The target is the anti-sigma 70 protein from Bragavirus.

Target sequence: MNKLETLSEIFAVISILIKFESEDIIEDENLFIAFINELGIRNNGKLFNKSNLKSLVKSLSDDEKAKLIEEFNTGHKSTYSLIEMYLNRG

Starting minibinder: SEEEKKEIKKFVDLIMELLAELMAVDNEGGEELINLILAIFKKIAEASGDPELLRQYRRFSAIVRFLIRRKREKKQ

Here is the predicted structure of the unmutated complex.
């Protein structure tokens, strides 16, 4: 699975968790990492950790970001901006 | 066709809304209904032949199963 496909899955998980009012899973970075690993999402075949998730997100090109924005920007809220905020925090 | 895509989107939105409501109820009856809805969603996704609909089923199923298990562990 390539980088864009992997991040698309992670973004979809976050958008669904927001819809299910389960943001507490996203807000706890360690819990979120454990959650995506349990779902079977992998970083080039390896388990996610805090460092490699941040590196993956930061490696997005402008073209890749544009594709994710188009896929996840829904209606009156910018779901992409909210997802990016969660993934880039500290 | 665009009409078919709109109907599929409405169906997926309905499934998401029902699952969200049932997750909030947090009881044995709700969990049984969730499993039934996911089984119906799976059958519809498989019959449609639409790989996007099948991917959406897999995402929803995995997330819901995790959330149900997490709720069980908290109740012990």
């Amino acid at each position: 699975m390539n980088k864009l496909e992997t991040l698309s899955e992670i973004f979809a998980v976050i958008s669904i968790l927001i819809k299910f009012e389960s943001e507490d899973i996203i807000e706890d970075e360690n819990l979120f990492i454990a959650f995506i690993n349990e779902l079977g999402i992998r970083n080039n075949g390896k388990l996610f950790n805090k460092s490699n998730l941040k590196s993956l997100v930061k490696s997005l090109s402008d073209d890749e970001k544009a594709k994710l924005i188009e896929e996840f920007n829904t209606g009156h809220k910018s779901t992409y901006s909210l997802i990016e905020m969660y993934l880039n925090r500290g | 066709s665009e009409e078919e895509k709109k109907e599929i989107k409405k169906f997926v939105d309905l499934i998401m809304e029902l699952l969200a409501e049932l997750m909030a109820v947090d009881n044995e009856g709700g969990e049984e209904l969730i499993n039934l809805i996911l089984a119906i969603f799976k059958k519809i996704a498989e019959a449609s032949g639409d790989p996007e609909l099948l991917r959406q089923y897999r995402r929803f199923s995995a997330i819901v199963r995790f959330l149900i298990r997490r709720k069980r562990e908290k109740k012990q």

All structures and binding effects described here come from computation, and only experiment could confirm them.

Step 1 swaps M23Y in the binder's first helix, and predicted binding is improved. M23 has no stable contact with the target, whereas the tyrosine rests against target F20, probably because its broad ring offers more surface to another aromatic. Binder F60 and I63 let go of F20, but binder M16 gains target I16, binder L67 gains target L17, and binder R55 forms a salt bridge with target E9. This becomes the running best.

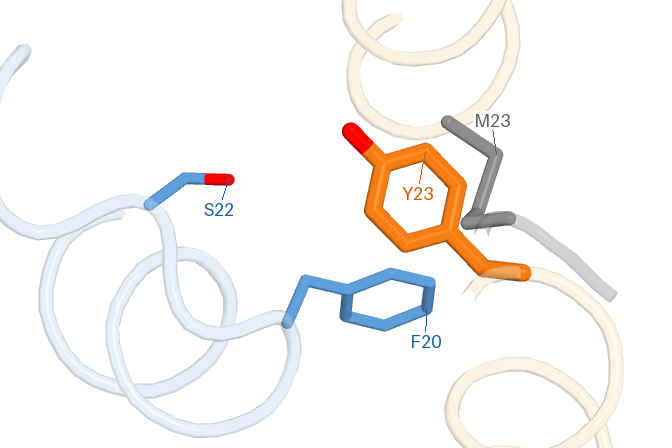
M23Y beside target F20 and S22, with the old side chain in gray, the new one in orange and target residues in blue. Here and below, any dashes link polar atoms that lie close in one sampled model; the discussion ignores those that don't recur across predictions.

Step 2 combines A20L and I63E, and the modelled interface deteriorates sharply. No reliable pose emerges. In the running best, binder A20 lies against target K19 and F20, while I63, on the third helix, sits among target V13, I16, F35 and L39. Leucine may crowd the first site, and glutamate would bring a charge into a greasy patch at the second. Either could be responsible.

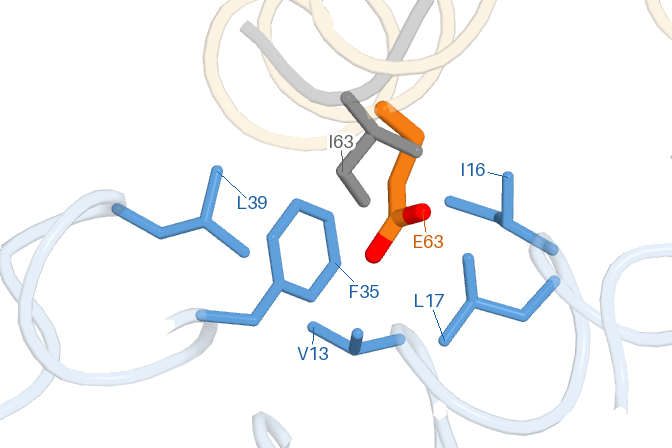
I63E among target V13, I16, L17, F35 and L39, with the variant laid onto the earlier design's pose.

With Y23S and R55K in step 3, predicted affinity is far lower, and the binder's placement is again uncertain. Serine is too small to replace the ring against target F20. Lysine keeps the positive charge but may not reproduce arginine's pairing with target E9. The two effects cannot be separated.

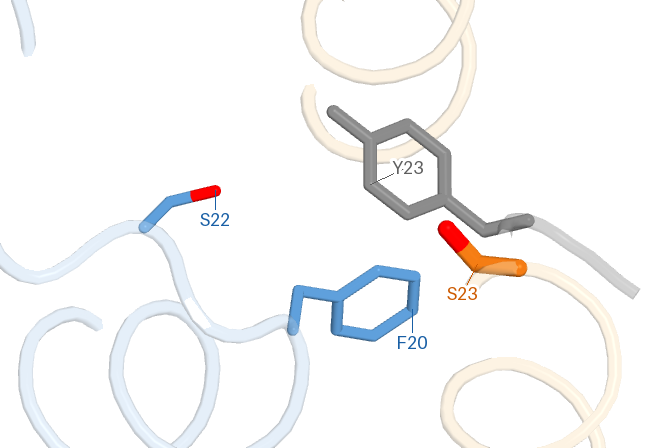
Y23S near target F20 and S22.

Step 4 tries L67N, which underperforms badly in silico and yields no trustworthy pose. Binder L67 nestles against target L17 and F20. Asparagine is similar in size but polar, so the likely problem is an amide with no hydrogen-bonding partner on a hydrophobic surface.

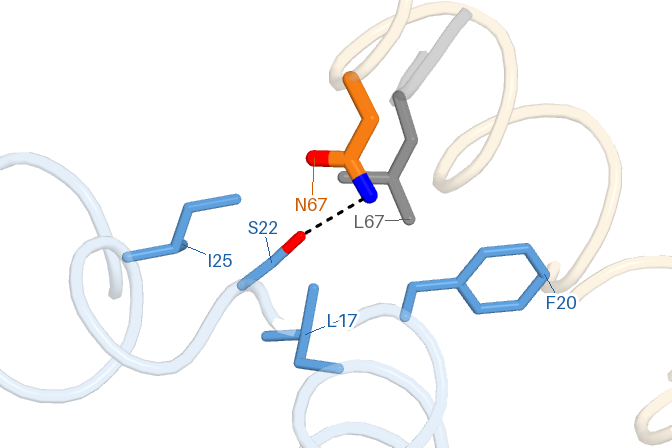
L67N with target L17, F20, S22 and I25.

L19Y, in step 5, leaves predicted binding greatly reduced. Binder L19 touches target F20, and with tyrosine there the complex cannot be modelled with confidence. A ring helps at binder position 23, but this side of F20 may require leucine's particular shape.

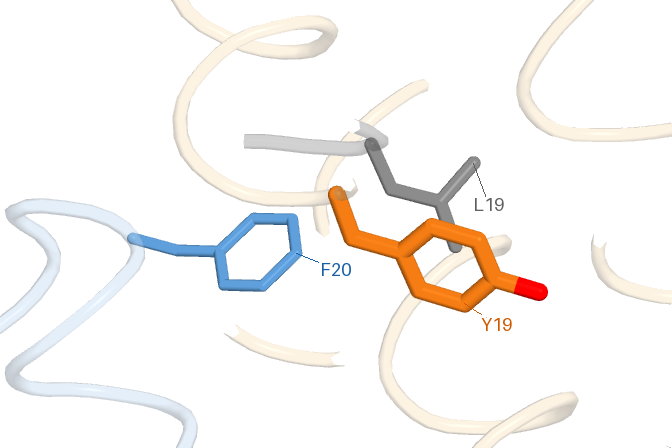
L19Y next to target F20.

Step 6 makes the swap F66W, and predicted binding is essentially unchanged. Binder F66 leans on target F35. Tryptophan keeps that contact, reaches target I25 and L31, and hydrogen-bonds to target E38. The site evidently has room for a larger ring, but added contacts need not bring a gain, and the swap is not kept.

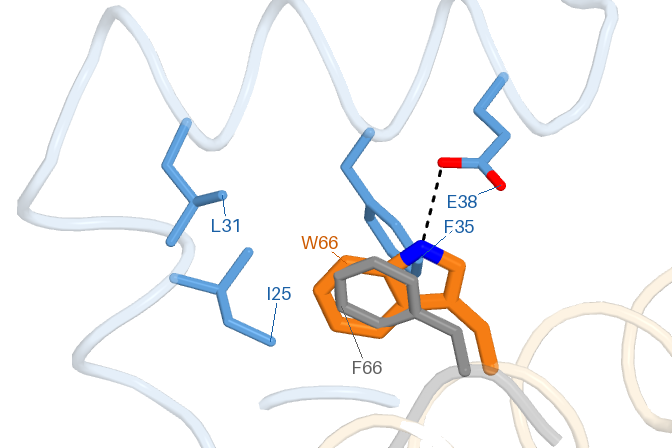
F66W with target I25, L31, F35 and E38.

For F60M with L67I, in step 7, predicted affinity stays about level. Binder position 60 loses its contact with target I16, while I67 holds on to target L17 and F20 and adds S22. Set beside L67N, this suggests that position 67 needs hydrophobic character more than one exact shape, though the paired swaps could be offsetting each other. The running best still carries only M23Y.

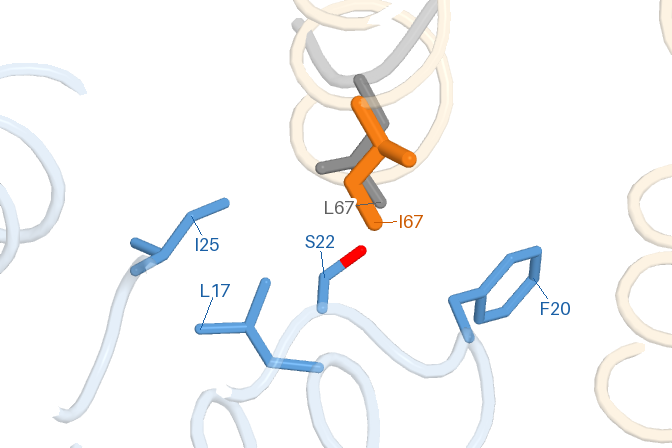
L67I with target L17, F20, S22 and I25.

Step 8 pairs F60Y with A62G, and the modelled interface improves. Binder Y60 keeps the contact with target I16 and extends to A12, while position 62 only grazes target L39 as either alanine or glycine. Nearby, binder R59 gains a hydrogen bond to target S8, a contact with A12 and a salt bridge with E71. A small shift in how the third helix sits could explain this, but neither swap can be credited alone. Both join the running best.

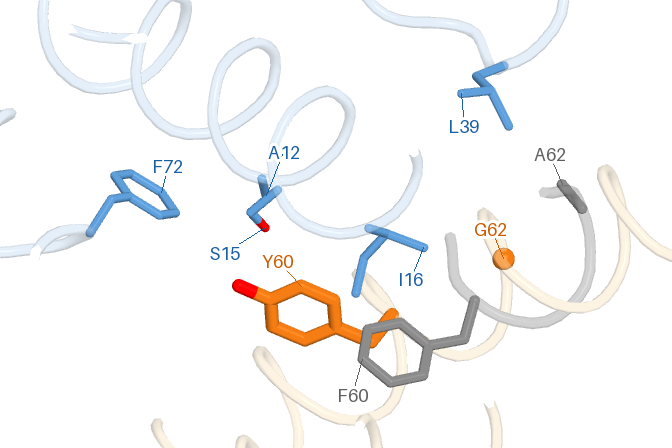
F60Y and A62G with target A12, S15, I16, L39 and F72.

In step 9, the design with A20V and R55Q falls far behind in silico. Binder V20 touches target K19 and F20 just as alanine does, but the neutral Q55 merely brushes target E9, and that salt bridge is gone. Binder R59 also loses its links to target S8 and E71, and binder E17 its salt bridge with target K19. The loss of these polar contacts is a plausible cause, though the pair does not reveal which swap matters.

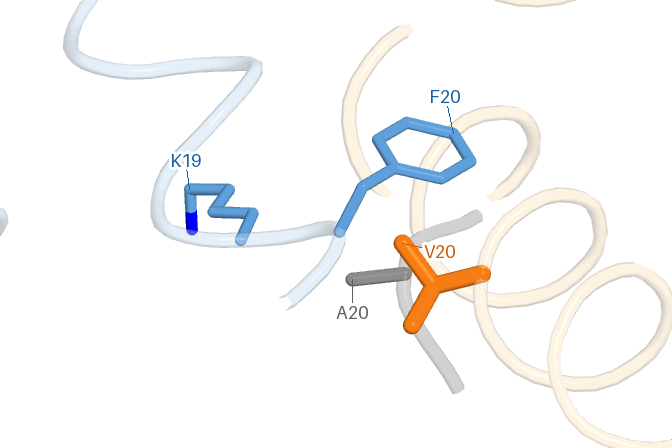
A20V beside target K19 and F20.

Step 10 introduces L19M, and predicted affinity is much lower. The methionine scarcely reaches target F20. Binder M16 shifts from target K19 toward F20, binder A20 also loses K19, and binder R59 no longer bonds to target S8. Since both a flexible chain and an aromatic ring fare poorly here, leucine's compact, branched shape seems to matter.

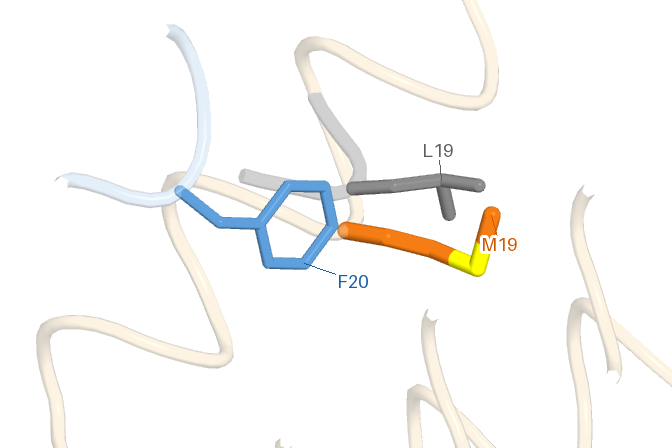
L19M next to target F20.

Step 11 takes R55Q alone, and predicted binding is steeply reduced. The glutamine makes no lasting contact in place of the salt bridge to target E9, and binder R59 parts from target S8, A12 and E71. Arginine's charge and reach probably anchor this end of the helix. This swap could account for step 9 by itself, which leaves the effect of A20V unresolved.

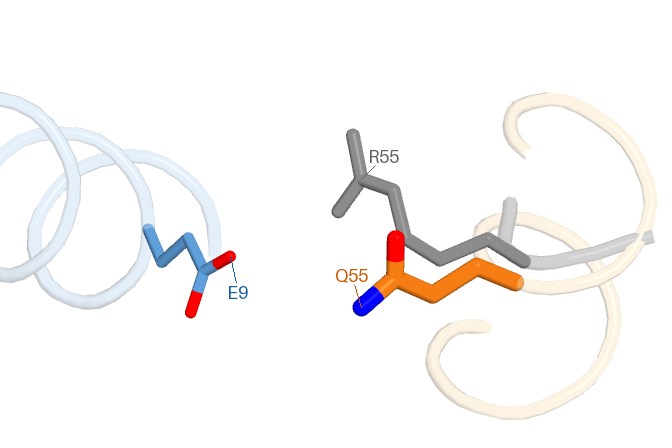
R55Q near target E9, with the old binder laid onto the new pose.

Y23M restores the original residue in step 12, and the modelled interface deteriorates markedly. Once again methionine fails to engage target F20. Contacts also lapse between binder M16 and target I16, binder A20 and target K19, and binder R59 and target S8. In agreement with step 1, the tyrosine ring appears to help seat the whole first helix.

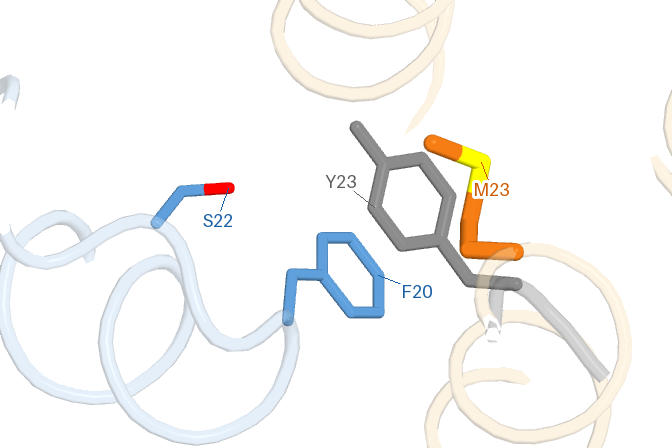
Y23M near target F20 and S22.

With E17Y in step 13, predicted affinity drops a long way. Binder E17 forms a salt bridge with target K19 and a hydrogen bond with target H76, whereas tyrosine finds no steady partner. Binder A20, Y60 and L67 each give up a contact too. This polar part of the target seems to call for a carboxylate.

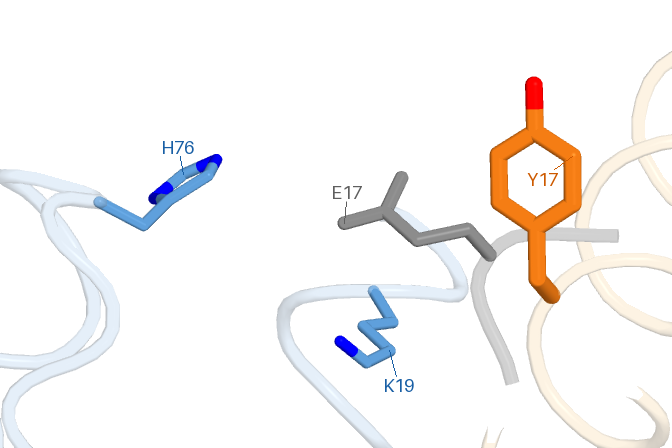
E17Y with target K19 and H76.

Step 14 brings E32R, in the binder's second helix, together with Q56E, in its third, and the design underperforms by a wide margin in silico. Neither position makes a stable target contact before or after, so direct contacts do not explain the result. Binder R59 does lose target S8 and E71, and binder Y60 loses target A12. A new negative charge about a turn from R59 might divert it, but that is conjecture.

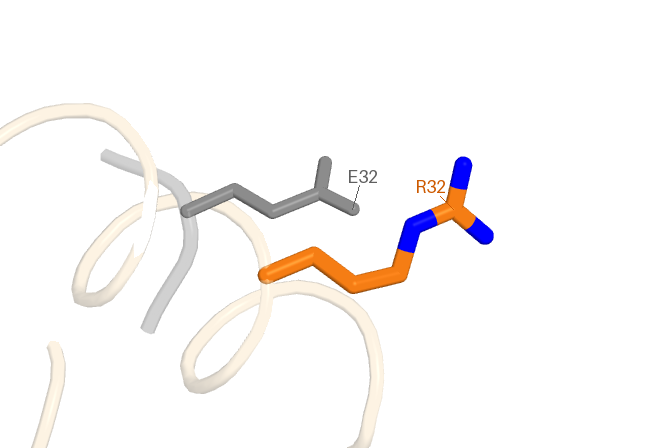
E32R, with no target residue close enough to be drawn.

After D13S in step 15, predicted binding is strongly reduced. Binder D13 hydrogen-bonds to T74 in a target loop, and the shorter, uncharged serine holds no contact. Binder M16 trades target K19 for F20, and binder R59 again lets go of target S8 and E71. The aspartate probably helps fix the first helix against the loop.

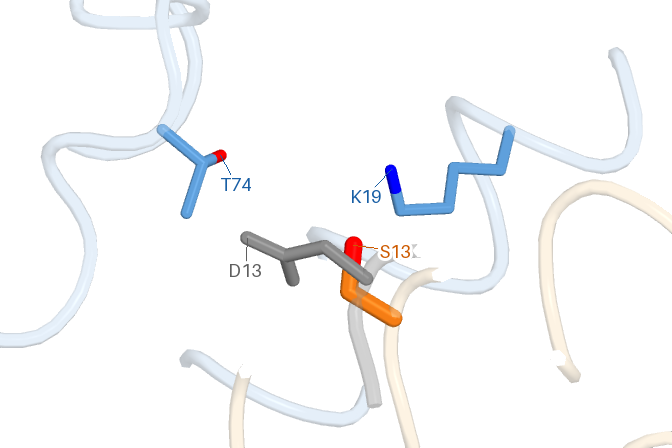
D13S with target K19 and T74.

Step 16 swaps K9I, and predicted affinity is higher. Binder K9 lies along target E71 and T74 and hydrogen-bonds to the E71 backbone. Isoleucine gives up that bond but keeps both side-by-side contacts, and binder D13 gains a salt bridge with target K19. A stiffer hydrophobic side chain may suit the nonpolar parts of E71 and T74 better than a mobile lysine does. The swap is carried forward.

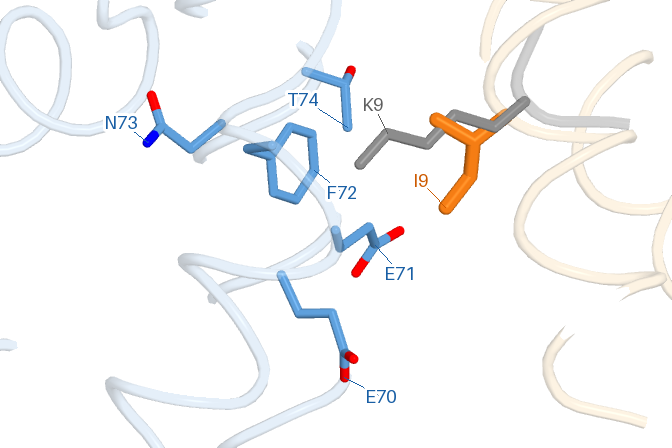
K9I with target E70, E71, F72, N73 and T74.

The best design overall carries K9I, M23Y, F60Y and A62G. It far outperforms the start in silico, and its interface is modelled with confidence.

Final sequence: SEEEKKEIIKFVDLIMELLAELYAVDNEGGEELINLILAIFKKIAEASGDPELLRQYRRYSGIVRFLIRRKREKKQ

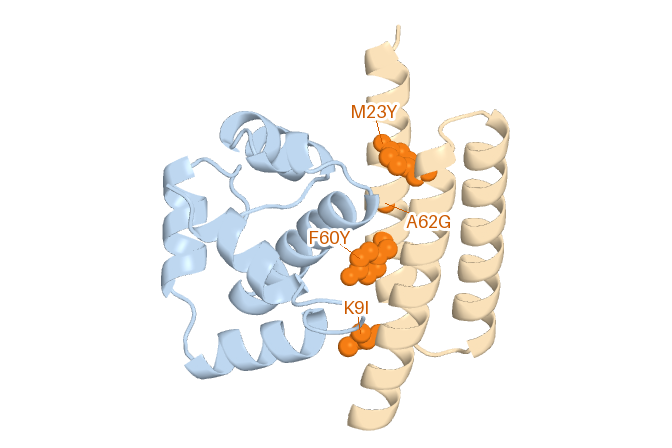
The whole final complex, with the target in pale blue, the binder in pale orange and the side chains that differ from the start as orange spheres.

The predictions favor a binder whose first and third helices cover the target's hydrophobic surface. Around target F20, that means tyrosine at binder position 23, leucine at 19 and a branched hydrophobic residue at 67, with A20 and V64 alongside. Binder M16, Y60 and I63 cover target I16, although the benefit of Y60 is seen only together with G62. Position 66 accepts either phenylalanine or tryptophan against target F35, and position 9 does better with isoleucine than lysine against target E71 and T74.

Around this core, the predictions favor complementary charges: binder D13 and E17 toward target K19, R55 toward target E9, and R59 toward target E9, E71 and S8. They argue against neutralizing positions 13, 17 or 55, placing polar side chains in the hydrophobic patch, or replacing L19 or Y23 with methionine. Even swaps that make no target contact call for care, since they can accompany a large loss in predicted binding.